Q: The target is a bacterial type II toxin-antitoxin mRNA interferase toxin of the RelE/StbE family.

Target sequence: MAAYRVVLTPAAERQLAKMPHQAREMVAAVLVALGTNPRPTGCIKLSGTEDLWRIRVRQYRVIYQILDAELIVTIVKVGDRKDVYR

Starting nanobody, with each chain numbered sequentially: EVQLVESGGGLVQAGGSLRLFCAASGFTLSGAWIAWLRQAPGKRREWVALIIDAGGTYYADSVKDRFTISRDNAKNTVSLQMNSLKPEDTAIYFCARYYRYSPTLWGQGTQVTVSS

Structure prediction before any mutation:
């Protein structure tokens, strides 16, 4: 039984790397969990967009896309809630 | 040869406890990201717990406060202490090594059965 492959855009990689160490690790654990369940409790499908989803990790947000046919979760953006929508 | 081997599974009554072990051979678990996952019959494999290189631990909501993941570097093992077990915890439990958010090595699994 296959899990989803989790991949990060270059932007998401840069955003994750800029986080304080402890926050980066906490977000990383959530990314691992998305690979087994891309629609966990607390995820929200973003309105007005194609297949974009959001999940909260403390003050941070993870914006991601789910491709069910390909079993891929693409992490599009990661950041503080005041910055992630820019 | 590089392997992960799970052990400690068995039959236990609801409310009981079990401790699972994940032993590594051919590589060192120190500094590795190790997860426990489980799969119930007819269901998708789900993530249960994760221990990361710095020692931080993370849990799925369904097991939070009942399960504890820990690492023993001297024995090159990771363990999962499971308390207050429920019938819905019945599954094959797997440990896996992770790199860049994806599993790179799986154990064969150990069965846990929780009777009511």
């Amino acid at each position: 039984m296959a899990a989803y492959r989790v991949v990060l855009t270059p932007a998401a990689e840069r955003q994750l790397a800029k986080m304080p160490h402890q926050a980066r690790e906490m977000v990383a654990a959530v990314l691992v969990a998305l690979g087994t369940n891309p629609r966990p409790t607390g995820c929200i499908k973003l309105s007005g967009t194609e297949d974009l989803w959001r999940i909260r990790v403390r003050q941070y947000r993870v914006i991601y896309q789910i491709l069910d046919a390909e079993l891929i979760v693409t992490i599009v953006k990661v950041g503080d809630r005041k910055d992630v929508y820019r | 040869e590089v392997q992960l081997v799970e052990s400690g599974g068995g039959l236990v009554q609801a409310g009981g406890s079990l401790r699972l072990f994940c032993a590594a051979s051919g590589f060192t678990l120190s500094g590795a990201w190790i997860a426990w996952l489980r799969q119930a019959p007819g269901k998708r494999r789900e993530w249960v717990a994760l221990i990361i290189d710095a020692g931080g631990t993370y849990y799925a909501d369904s097991v939070k406060d009942r399960f504890t993941i820990s690492r023993d570097n001297a024995k090159n093992t990771v363990s999962l202490q499971m308390n207050s077990l429920k019938p819905e915890d019945t599954a094959i439990y797997f440990c896996a090594r992770y790199y860049r958010y994806s599993p790179t090595l799986w154990g064969q699994g150990t069965q846990v059965t929780v009777s009511s």

A: All structures and binding effects here are computed predictions, untested by experiment.

Q: With aspartate in place of Tyr58 in CDR2, is the nanobody a tighter or a looser binder?

A: Far looser, by prediction. The tyrosine rests against the target's helical Met26 and Ala29, while the aspartate design has no reliable bound arrangement. Aspartate may be too short to cover that patch. The starting sequence remains the incumbent, the design on which changes are made.

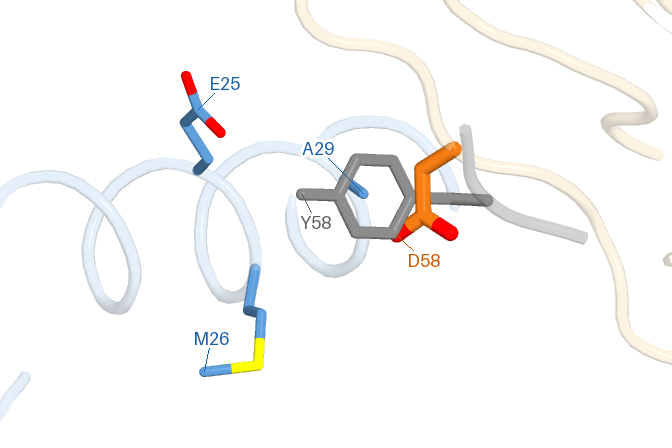
Aspartate (orange) in place of Tyr58 (gray), with target Glu25, Met26 and Ala29 in blue. The close-ups each come from a single predicted structure, whose polar contacts are dashed; the description keeps to bonds found in a majority of the models.

Q: Does glycine in place of Tyr101 in CDR3 strengthen the binder's hold?

A: No, predicted binding gets much weaker. The ring nestles among target Val6, Leu8, Ala28, Leu31 and Val32, spanning strand and helix. Glycine presumably leaves this hydrophobic patch bare, though how that design would dock is uncertain.

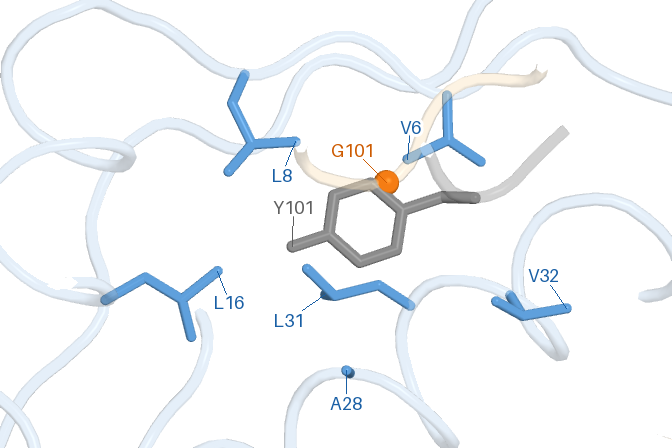
Glycine in place of Tyr101, with target Val6, Leu8, Ala28, Leu31 and Val32.

Q: Do valine in place of Leu50 and threonine in place of Tyr58 make the nanobody bind better?

A: No, it is predicted to bind worse. Both smaller CDR2 residues still touch target Ala29, but position 50 loses target Val32 and position 58 loses target Met26. Either loss could be responsible.

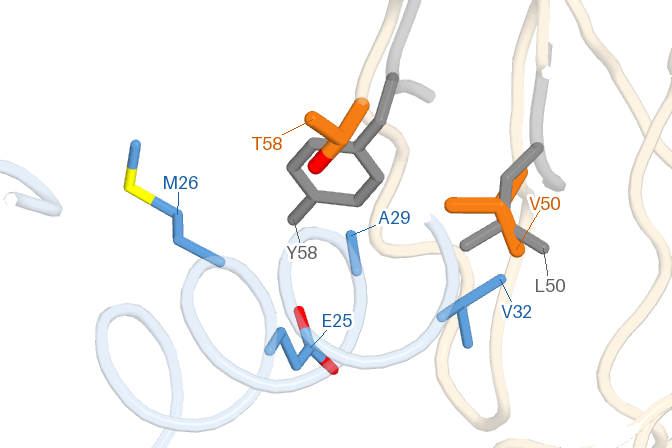
Valine in place of Leu50 and threonine in place of Tyr58, with target Met26, Ala29 and Val32.

Q: Would tyrosine in place of Arg100 in CDR3 help or hurt?

A: Hurt, and badly, in the model. Arginine forms a salt bridge with target Glu13, which neutral tyrosine cannot do. That is the likely cost, although the new design cannot be placed with confidence.

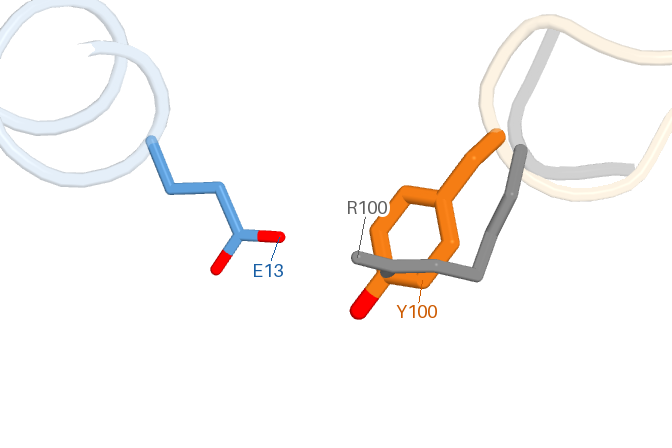
Tyrosine in place of Arg100, with target Glu13.

Q: Relative to the incumbent, is a binder with methionine in place of Leu50 tighter or looser?

A: Looser, as modelled. Leucine sits against target Ala29 and Val32, while methionine's contacts are uncertain. Both are hydrophobic, so leucine's particular branched shape may matter.

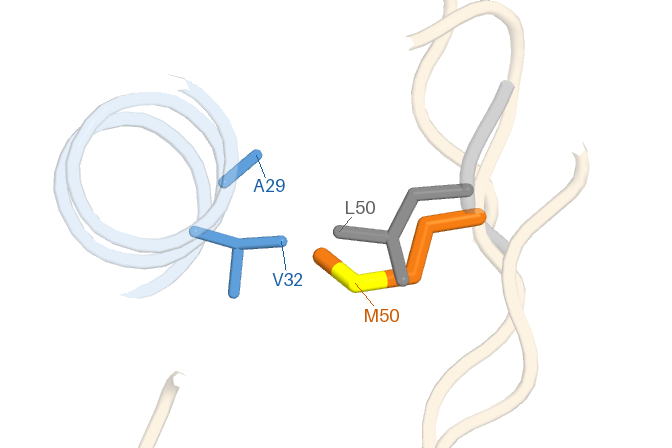
Methionine in place of Leu50, with target Ala29 and Val32.

Q: Does asparagine in place of the binder's Tyr101 strengthen its hold?

A: No, computed binding is far weaker, and no dependable complex emerges. A short polar amide seems a poor substitute for a ring lying among the target's valines and leucines.

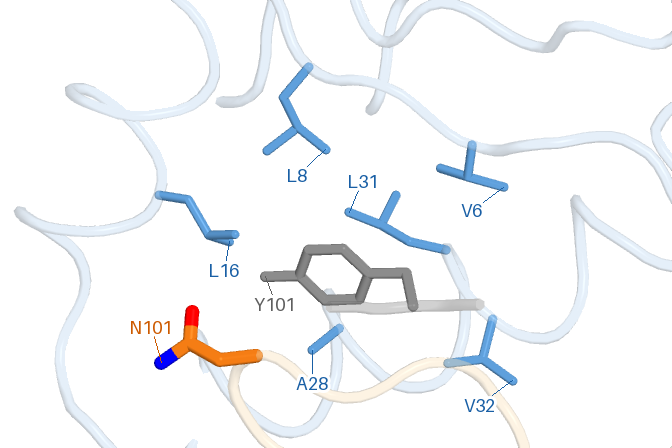
Asparagine in place of Tyr101, overlaid on the earlier design's pose, with target Val6, Leu8, Leu31 and Val32.

Q: Does methionine in place of Tyr101 make the nanobody bind better?

A: No, it is expected to bind much worse. There is no trustworthy picture of methionine on the patch that tyrosine covers. Hydrophobicity alone appears insufficient, perhaps because a flexible chain lacks the ring's broad, rigid face.

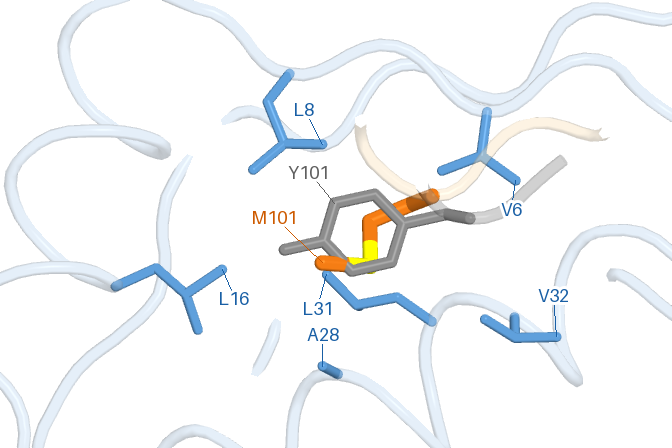
Methionine in place of Tyr101, with target Val6, Leu8, Leu31 and Val32.

Q: Would serine in place of Ala54 in CDR2 help or hurt?

A: Help, according to the prediction. Alanine only grazes target Glu25, whereas serine hydrogen-bonds to it. A hydroxyl suits a carboxylate and adds little bulk, which plausibly explains the gain. This design becomes the incumbent.

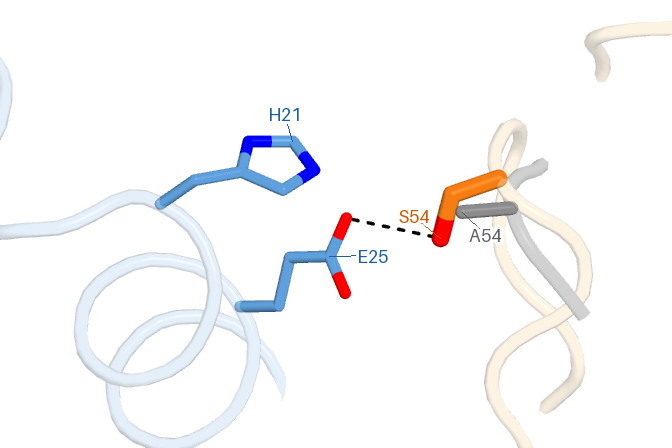
Serine in place of Ala54, with target His21 and Glu25.

Q: Is the design with tryptophan in place of Tyr98 in CDR3 a tighter or a looser binder?

A: Much looser, the model suggests. Tyrosine leans on target Val32. The larger double ring may not fit there, but the complex is too uncertain to show a clash.

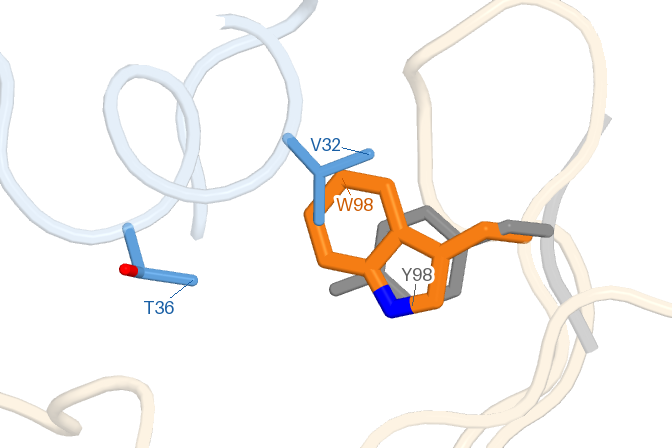
Tryptophan in place of Tyr98, with target Val32 and Thr36.

Q: Does leucine in place of Ile52 in CDR2 strengthen the hold?

A: Yes, it strengthens predicted binding. Both isomers lie against target Glu25, so the contacts do not explain the difference. Leu52 joins Ser54 in the incumbent.

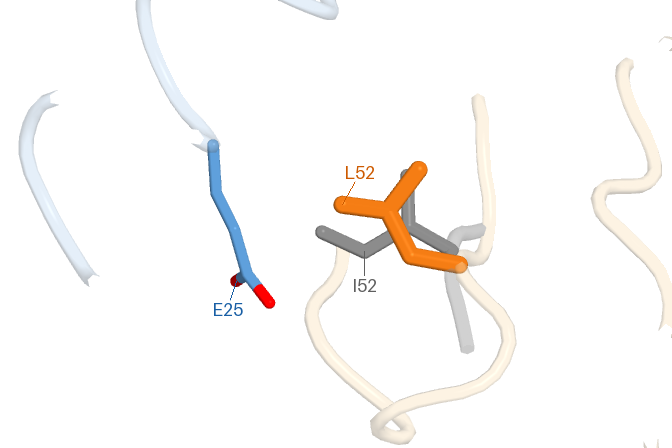
Leucine in place of Ile52, with target Glu25.

Q: Do serine in place of Gly56 and phenylalanine in place of Tyr58, both in CDR2, improve binding?

A: Yes, computed binding goes up. Glycine hardly reaches target Glu25, while serine hydrogen-bonds to it. The incumbent's Tyr58 also hydrogen-bonds to that glutamate; phenylalanine gives up this bond but stays against target Glu25, Met26 and Ala29. Serine may take over the polar role while the ring keeps the packing, though neither change can be credited alone. Both are carried forward.

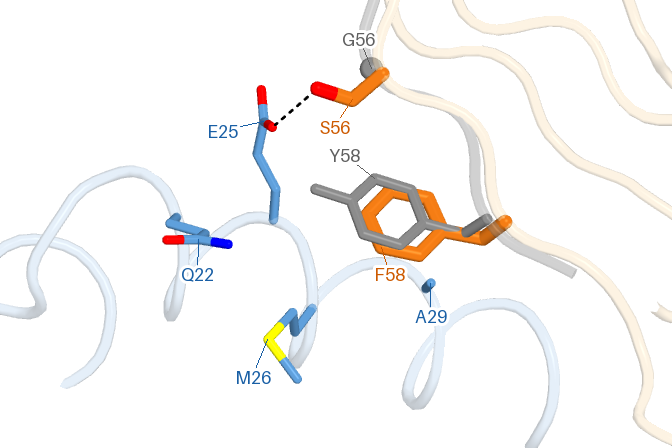
Serine in place of Gly56 and phenylalanine in place of Tyr58, with target Gln22, Glu25, Met26 and Ala29.

Q: Would phenylalanine in place of the binder's Leu50 help or hurt?

A: It is predicted to hurt. Like leucine, the ring touches target Ala29 and Val32, but the binder's Trp33 in CDR1 loses its own contact with that valine. The added bulk may disturb a useful neighbor.

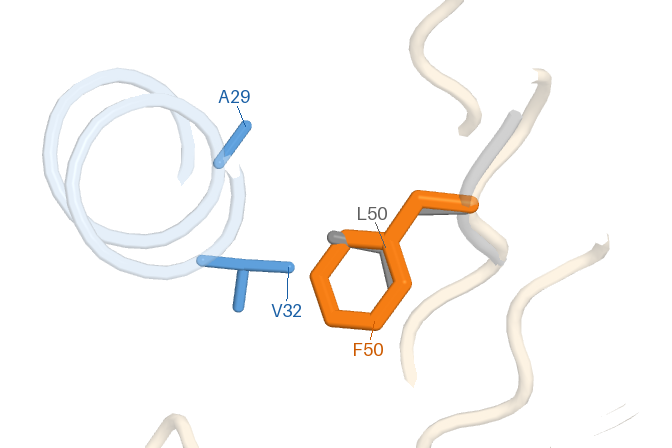
Phenylalanine in place of Leu50, with target Ala29 and Val32.

Q: With alanine in place of Tyr101, is the binder tighter or looser than the incumbent?

A: Far looser, by prediction. Alanine still meets target Val6, Leu31 and Val32, but no longer reaches Leu8 or Ala28. As with the other changes here, the inference is that this patch needs the ring's full span.

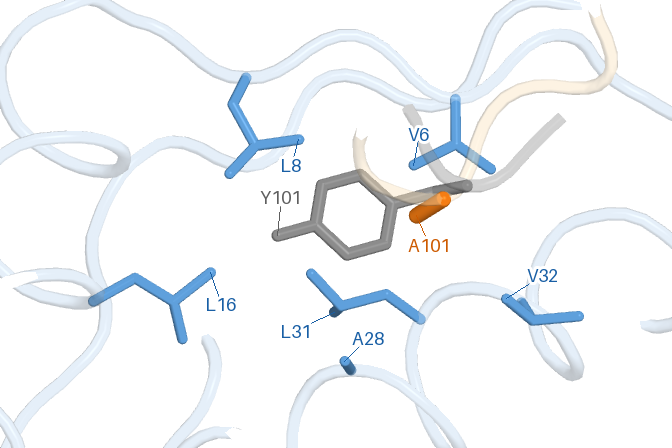
Alanine in place of Tyr101, with target Val6, Leu8, Ala28, Leu31 and Val32.

Q: Does asparagine in place of Ser102 in CDR3 strengthen the hold?

A: Yes, modelled binding strengthens. Serine hydrogen-bonds to the backbone of target Val6. Asparagine preserves that bond and also settles against Arg5 and Val6 on the target's strand, so its extra reach probably helps. Asn102 enters the incumbent.

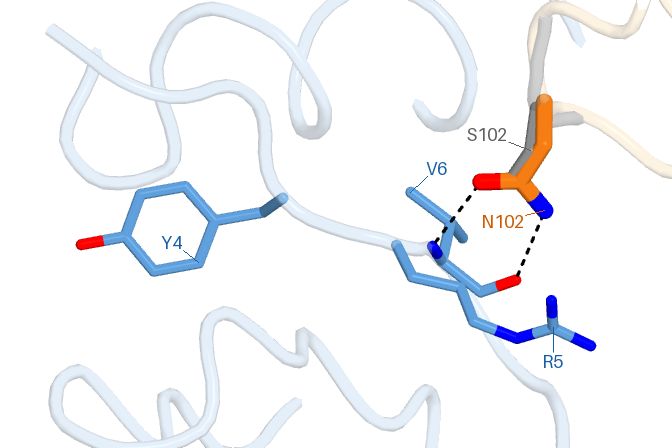
Asparagine in place of Ser102, with target Tyr4, Arg5 and Val6.

Q: Do histidine in place of Leu52 and leucine in place of Phe58 make the nanobody bind better?

A: No, it is expected to bind far worse. Position 52 still touches target Glu25, and position 58 still touches target Glu25, Met26 and Ala29. The contacts leave the drop unexplained, and neither change can be singled out.

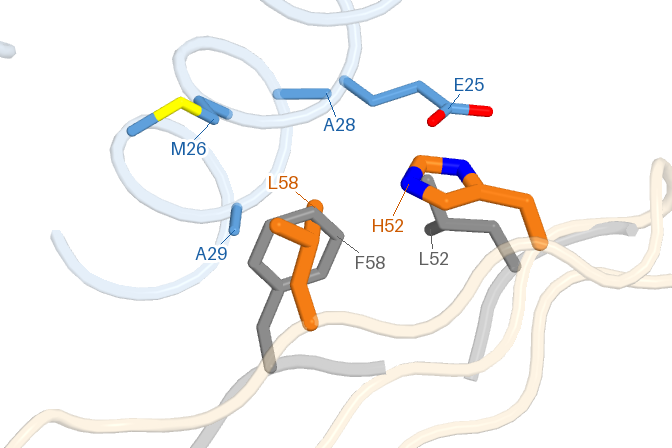
Histidine in place of Leu52 and leucine in place of Phe58, with target Glu25, Met26, Ala28 and Ala29.

Q: Would glutamate in place of the binder's Phe58 help or hurt?

A: Neither, really: predicted binding is about the same, and the incumbent stays. Glutamate keeps the ring's contacts with target Glu25, Met26 and Ala29. The binder's framework Trp47 gains contact with target Ala29 and Val32, while its Leu50 loses that valine. Glutamate's extra length may allow packing that aspartate cannot manage, but the surrounding binder residues also differ between those designs.

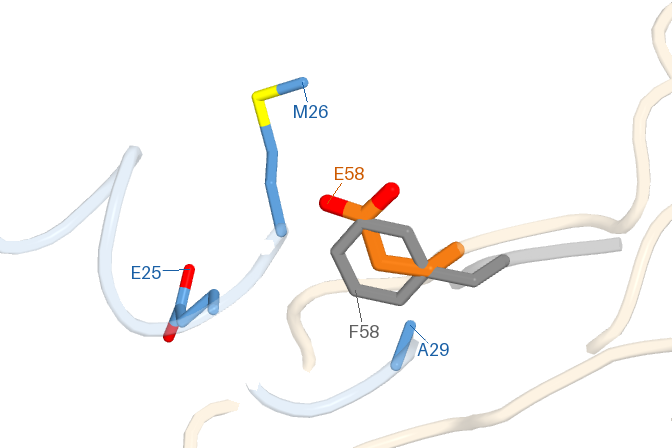
Glutamate in place of Phe58, with target Glu25, Met26 and Ala29.

Q: Which design comes out best overall?

A: The one carrying Leu52, Ser54, Ser56, Phe58 and Asn102. It is predicted to bind far better than the start, with a confidently modelled interface.

Its sequence: EVQLVESGGGLVQAGGSLRLFCAASGFTLSGAWIAWLRQAPGKRREWVALILDSGSTFYADSVKDRFTISRDNAKNTVSLQMNSLKPEDTAIYFCARYYRYNPTLWGQGTQVTVSS

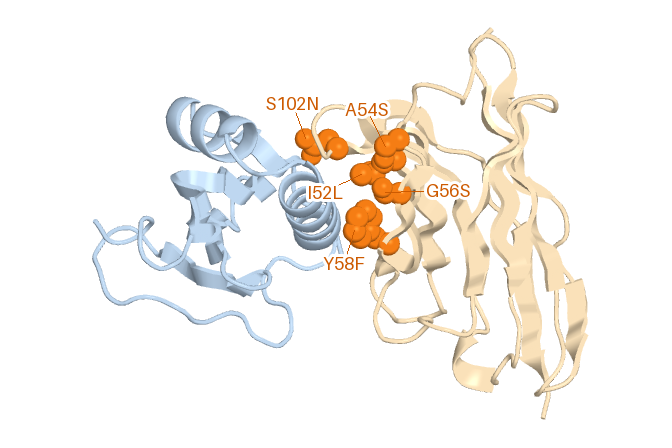
The final complex, with the target pale blue, the binder pale orange and side chains that differ from the start as orange spheres.

Q: What does this target want from a binder?

A: The predictions favor well-fitted hydrophobic cover around the target's Val32, with polar partners nearby. In CDR3, that means tyrosine at 101 across the strand and helix, tyrosine at 98 against target Val32, arginine at 100 for target Glu13, and asparagine at 102 along the strand. Binder Trp33 and Leu50 add to the cover on the helix.

Around target Glu25, they favor leucine at binder position 52 and a small hydrogen-bond donor, serine, at 54. Ser56 and Phe58 are supported as a pair, and position 58 need not be aromatic, since glutamate does about as well.

The predictions argue against removing the binder's ring at 101, enlarging the ring at 98, trading the charge at 100 for tyrosine, or putting methionine or phenylalanine at 50. They also disfavor aspartate at 58, Val50 paired with Thr58, and His52 paired with Leu58.